Mutating a nanobody against a tetratricopeptide repeat protein

The target was a tetratricopeptide repeat protein with this sequence: MTTYEEFQRATQFFDARDYIGAARLLAPVVADEPGNRAAVELLGRAYFHSAQLGRAERVLRDLVELDPGNGWAYEALARTLERRNRADEARRYRRLAAAMGAETSTGSEVSVTAANLA

The starting nanobody, which served as the first reference, was: QVQLVESGGALVQPGGSLRLSCAASGFTDITLNSRWYRQAPGKEREWVAGIEIRIGIPSYEDSVEGRFTISRDDARNTVYLQMNSLKPEDTAVYYCTKFVRSSSTGRYYYYWGQGTQVTVSS

The two are predicted to dock like this:
């Protein structure tokens, strides 16, 4: 099965709310293609929603380096850190998201709610 | 050849200190982050500490916060882990990693060292 086909299957698992199953399919995809932003993001979402918070944190830290303009990634990382009782670190990533929004010159501030972390 | 080589692992008594080194050679690519992981026998590898180069702020796993310090010496292309107040539960093989982006191809790579053994026992 190709990486594309595995990603498509993992998306189906995720859409069915089988987050553990989605993560199992995505972990090898990310290992093989660590720069694949879509796969890394979906894996981070799957770990977050299945309460695998240590794994979510590691993946989301990679995602903010891969995709520094991705406001969702910063907010998801911040929420993961808060659930791990690390509120000071979470606040730093939220500040970085605000600075990156200003730095990209598009004028958009990063704003992500808990409902957007799906 | 790109290589990461850990050193500094040893047997120490509880309460002791060690400094691990991770020397990088052959790297021409942009480093995005450097991390330390550890793996105790029969357990999954766990993240210990990291520093994202663009952000520049070190981060730590809860159980080591306040006891371990990650640092960098860019001139020597080396990352360190200073470990103080060592406990038996810190016993593990410690690995360093680098996440890099190739400046010529734009591709991303994860590199791992071979590990260095830390044993904390009375």
């Amino acid at each position: 099965m190709t990486t594309y086909e595995e990603f498509q299957r993992a998306t189906q698992f995720f859409d069915a709310r089988d987050y553990i199953g989605a993560a199992r399919l995505l972990a090898p995809v990310v290992a093989d293609e660590p720069g694949n932003r879509a796969a890394v993001e979906l894996l981070g979402r799957a770990y977050f929603h299945s309460a695998q918070l240590g794994r979510a944190e590691r993946v989301l830290r990679d995602l903010v380096e891969l995709d520094p303009g991705n406001g969702w990634a910063y907010e998801a990382l911040a929420r993961t850190l808060e659930r791990r009782n690390r509120a000071d670190e979470a606040r730093r990533y939220r500040r970085l998201a605000a600075a990156m929004g200003a730095e990209t010159s598009t004028g958009s501030e990063v704003s992500v709610t808990a409902a957007n972390l799906a | 050849q790109v290589q990461l080589v850990e050193s500094g692992g040893a047997l120490v008594q509880p309460g002791g200190s060690l400094r691990l080194s991770c020397a990088a050679s052959g790297f021409t690519d942009i480093t995005l982050n450097s991390r330390w992981y550890r793996q105790a026998p029969g357990k999954e590898r766990e993240w210990v500490a990291g520093i994202e180069i663009r952000i520049g702020i070190p981060s730590y796993e809860d159980s080591v916060e306040g006891r371990f310090t990650i640092s960098r010496d860019d001139a020597r292309n080396t990352v360190y882990l200073q470990m103080n107040s060592l406990k038996p539960e810190d016993t593990a093989v410690y690995y360093c990693t680098k996440f890099v982006r190739s400046s010529s191809t734009g591709r991303y790579y994860y590199y791992w060292g071979q590990g260095t053994q830390v044993t904390v026992s009375s």

All structures, and all verdicts on whether a mutation strengthened, weakened or maintained binding, were computed rather than measured.

The first variant was R35->K/S59->T/Y108->R. In the nanobody, R35 of CDR1 had formed a salt bridge with target D62, S59 of CDR2 had grazed target R61, R86 and E89, and Y108 of CDR3 had rested against target P34, G35 and L66. Predicted binding was far weaker, and no reliable complex emerged. The shorter lysine may have reached D62 poorly, or arginine may have suited the largely nonpolar patch less well than a ring.

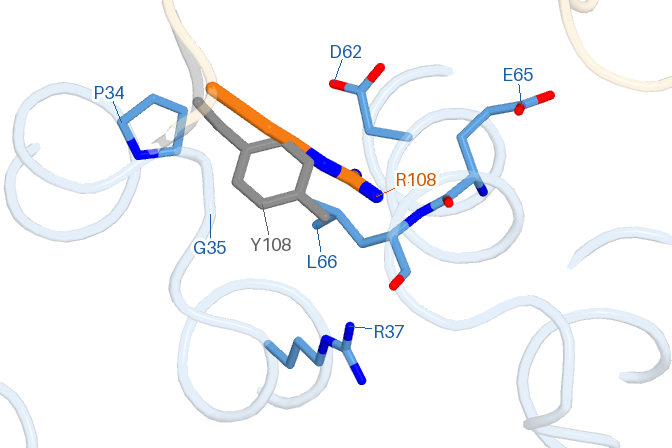
Y108->R is overlaid on the reference pose, with the old side chain gray, the new one orange and target residues, including P34, G35 and L66, blue. Dashes in these pictures mark polar contacts in a single prediction; the text counts only contacts that most of the models share.

In N33->I/I55->T, the CDR1 asparagine had hydrogen-bonded to target D62, and the CDR2 isoleucine had lain against the target's helical Y93 and L96. This variant ranked far worse than the reference and could not be placed with confidence. An isoleucine side chain cannot hydrogen-bond to D62, which offered one explanation, although the two mutations were not separated.

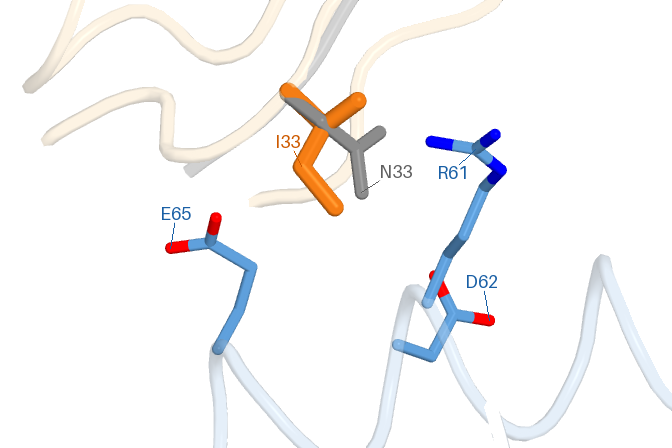
N33->I is overlaid on the reference pose beside target R61, D62 and E65.

R54->Y/I55->T paired the same threonine with a mutation of its CDR2 neighbor. R54 had made a salt bridge with target E65 and hydrogen bonds to target Y74 and the backbone of V64. Computed binding went down sharply, leaving no trustworthy pose. Tyrosine lacks the positive charge that complemented E65, a plausible contributor.

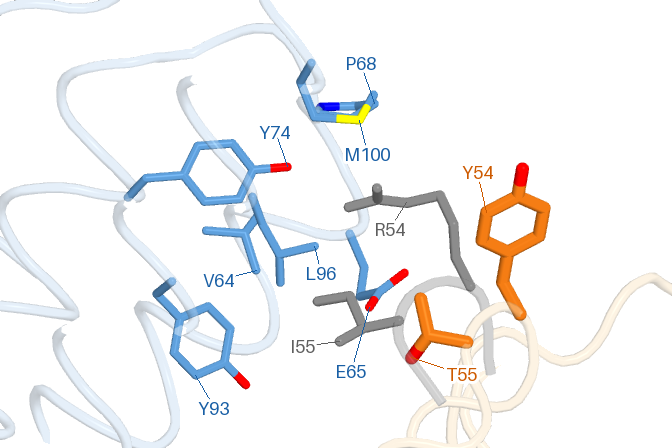
R54->Y/I55->T is overlaid on the reference pose near target V64, E65, Y74, Y93 and L96.

R54->I/Y108->I put isoleucine in place of both the arginine paired with target E65 and the tyrosine covering target P34, G35 and L66. The pair was computed to be unfavorable, and its contacts were uncertain. Isoleucine kept position 108 hydrophobic, but it supplied neither a ring there nor a charge at 54, and either loss could have mattered.

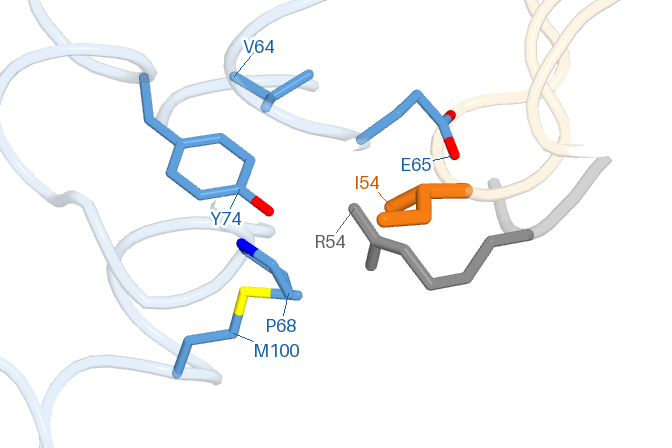
R54->I is shown with target V64, E65 and Y74.

N33->R/Y108->N altered the nanobody's hydrogen-bond partner for target D62 and, again, the ring beside target P34 and L66. Predicted binding was much weaker, with no dependable model of the complex. Although arginine can pair with aspartate, it may have been too large for position 33, while the small, polar asparagine offered little packing surface at 108.

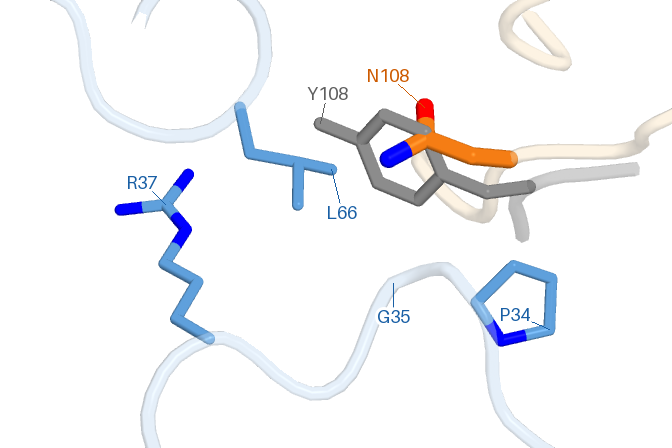
Y108->N is overlaid on the reference pose near target P34, G35 and L66.

Next came E52->D/S103->R. E52 in CDR2 had formed a salt bridge with target R61 and leaned on target E65, whereas S103 in CDR3 had no persistent contact. The variant ranked worse, and its placement was unresolved. Aspartate keeps the charge of glutamate but is one methylene shorter, so reach at position 52 may have been the difficulty.

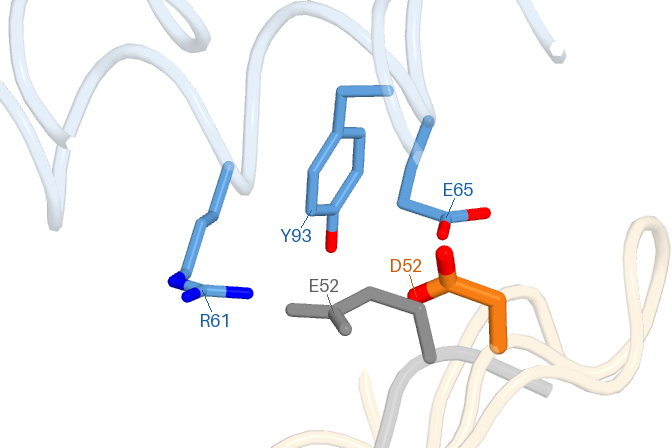
E52->D is shown with target R61, E65 and Y93.

D29->F/G56->D/S103->R changed one residue in each of CDR1, CDR2 and CDR3, none of which had touched the target consistently. Computed binding went up, and this variant became the reference. The new side chains made no lasting contacts either, and nanobody R54 lost its hydrogen bond to target Y74, so the contacts did not explain the gain. The presence of S103->R here did suggest that E52->D had caused the preceding loss.

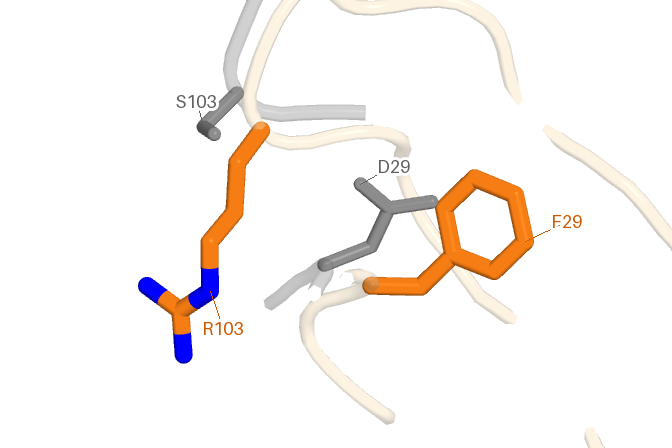
D29->F and S103->R are shown, with no target residue near enough to draw.

In E52->D/F99->R, the glutamate had packed against target R61 and paired with its charge, while F99 in CDR3 had lain against target D62. The combination was computed to be strongly unfavorable and gave no convincing pose. Shortening residue 52 was again suspect, and arginine at 99 may have crowded an aspartate already engaged by nanobody R35.

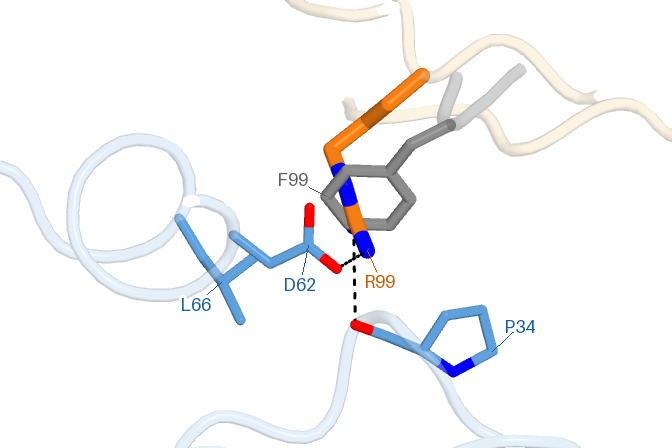
F99->R is shown with target P34, D62 and L66.

E52->Q/I55->D moved a negative charge along CDR2, replacing the salt-bridge partner of target R61 and the isoleucine against target Y93 and L96. Predicted binding was stronger, and both mutations entered the reference. Q52 still lay against R61 and now hydrogen-bonded to its backbone and to target E65, while D55 only brushed Y93. Glutamine retains the length of glutamate, can donate hydrogen bonds and would not repel E65, which may explain the gain, though neither mutation was tested alone. A hydrophobic residue at 55 was evidently dispensable in this setting.

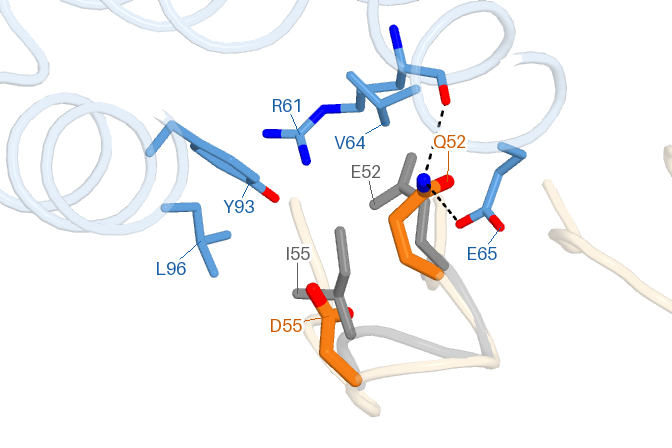
E52->Q/I55->D is shown with target R61, E65, Y93 and L96.

R35->K/R54->Y replaced two nanobody arginines. In the reference, R35 had bridged to target D62, rested on target R58 and hydrogen-bonded to the R58 backbone, and R54 had paired with target E65. The variant ranked far worse, with no credible placement. Tyrosine removed one charge, and lysine, though positive, probably could not reproduce the several contacts made by R35.

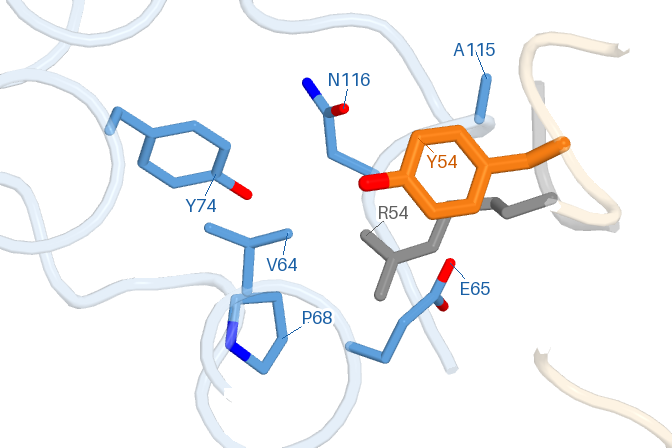
R54->Y is shown with target V64, E65 and Y74.

Y108->F/Y110->R changed two CDR3 tyrosines. Y108 had covered target P34, G35 and L66, while Y110 had touched target P34 and D62 and hydrogen-bonded to the latter. The pair was computed to be favorable and was carried forward as the reference. F108 sat against target E65 and L66, and R110 kept the P34 contact while forming a salt bridge with D62. The gain may have come from giving D62 another charged partner while retaining a ring on L66, but the share of each mutation was unknown.

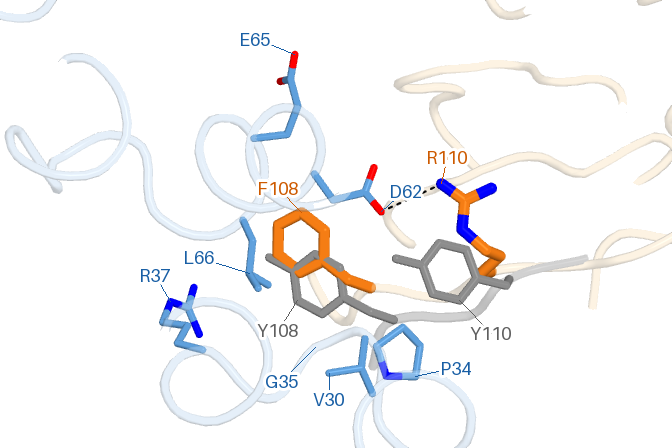
Y108->F/Y110->R is shown with target P34, G35, D62, E65 and L66.

In L32->W/S59->M/Y109->L, L32 of CDR1 had rested on target E65, while S59 of CDR2 and Y109 of CDR3 had only skimmed target R86 and P34, respectively. Computed binding went down steeply, and the complex could not be modelled reliably. Tryptophan may have been too bulky beside E65, although the two peripheral mutations could also have contributed.

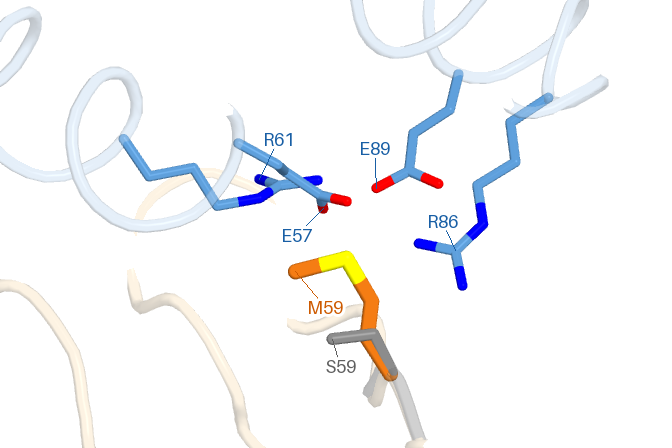
S59->M is overlaid on the reference pose near target R61, R86 and E89.

R54->Y/F99->P exchanged the arginine paired with target E65 and the ring lying on target D62. Predicted binding was far weaker than for the reference, and no clear pose was found. Besides the lost charge at 54, proline removed an aromatic surface and may have distorted the CDR3 backbone.

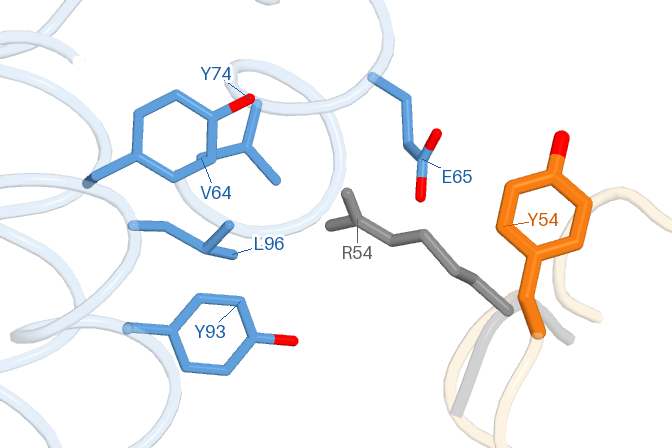
R54->Y is overlaid on the reference pose near target V64, E65 and Y74.

R54->T/F108->R/R110->F replaced the arginines that bridged to target E65 and D62, together with the phenylalanine against target E65 and L66. It ranked much worse, and its contacts could not be assigned. Exchanging ring and charge between 108 and 110 preserved the composition of CDR3 but probably put each beside the less suitable partner, and threonine could not maintain the salt bridge at 54.

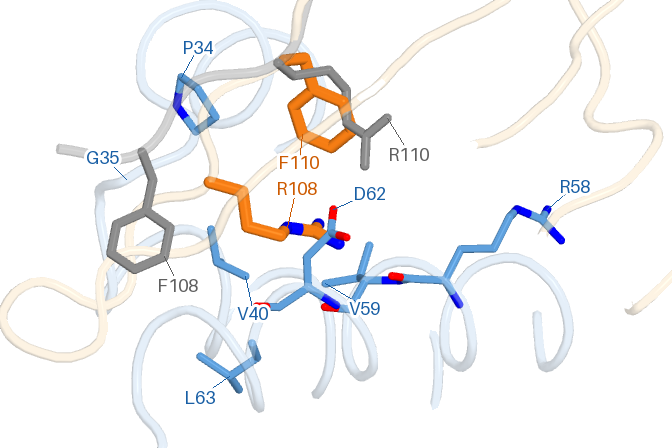
F108->R and R110->F are overlaid on the reference pose near target P34, G35 and D62.

R54->G/F108->P removed the side chain paired with target E65 and substituted proline for the ring on target E65 and L66. These mutations were computed to be highly unfavorable, leaving the binding geometry uncertain. Beyond the loss of those side chains, flexible glycine and rigid proline may each have altered the shape of a loop.

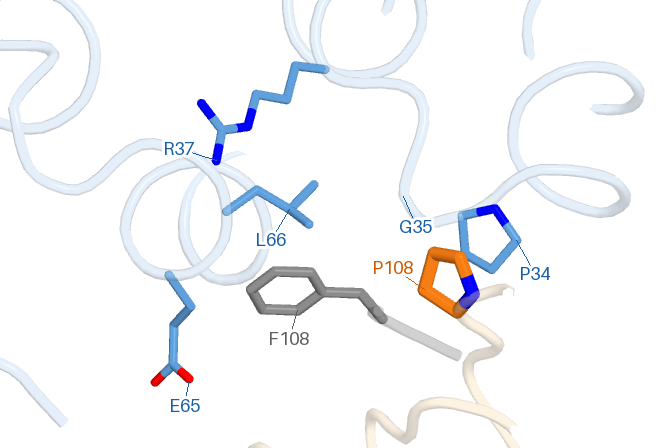
F108->P is shown with target P34, E65 and L66.

R35->K/F108->K introduced lysine where arginine had engaged target R58 and D62, and where phenylalanine had met target E65 and L66. Computed binding went down by a wide margin, without a well-defined pose. The result fitted a preference for arginine at 35 and an uncharged ring at 108, though it did not distinguish the two.

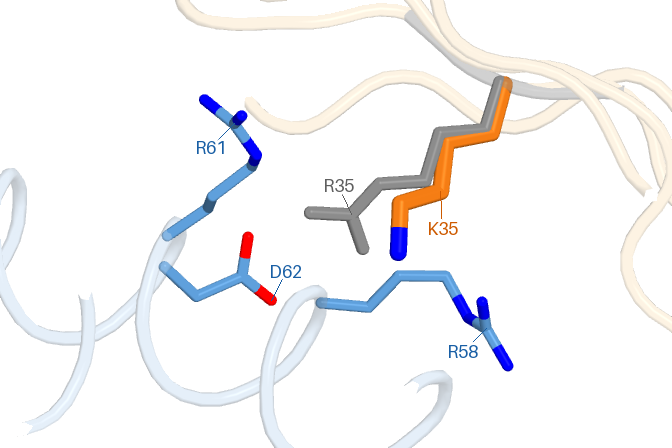
R35->K is overlaid on the reference pose beside target R58, R61 and D62.

The best design overall carried D29->F/E52->Q/I55->D/G56->D/S103->R/Y108->F/Y110->R. Its predicted binding was far stronger than that of the starting nanobody, and its interface was modelled with confidence.

Its sequence was: QVQLVESGGALVQPGGSLRLSCAASGFTFITLNSRWYRQAPGKEREWVAGIQIRDDIPSYEDSVEGRFTISRDDARNTVYLQMNSLKPEDTAVYYCTKFVRSRSTGRFYRYWGQGTQVTVSS

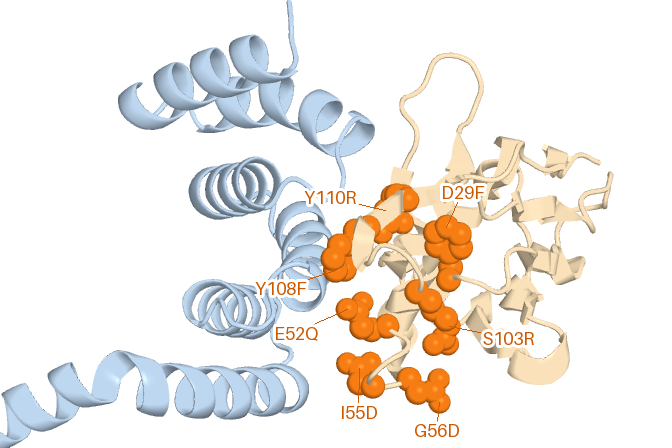
The whole final complex is shown with the target pale blue, the nanobody pale orange and the side chains that differ from the start as orange spheres.

Taken together, the predictions favored a binder that surrounded D62 and E65, two acidic residues on a target helix, with positive charges and hydrogen-bond donors. Nanobody R35 and R110 formed salt bridges with D62, N33 hydrogen-bonded to it and F99 lay against it. Target E65 received a salt bridge from nanobody R54, a hydrogen bond from Q52 and packing from L32 and F108, whose ring also covered target L66. Framework W47 and CDR2 I57 added packing against target R58 and E89, respectively. In the final model, nanobody D55 bridged to target R61 and hydrogen-bonded to target Y93, despite the nearby like charge of E89.

The predictions thus favored arginine at binder positions 35, 54 and 110, neutral amides at 33 and 52, and aromatic rings at 99 and 108, with leucine retained at 32 and aspartate accepted at 55. They disfavored variants with lysine at 35, an uncharged residue at 54, a shortened acid at 52, bulkier residues at 32 or 33, or no ring at 99 or 108. Because every variant combined mutations, each of these preferences remained an inference.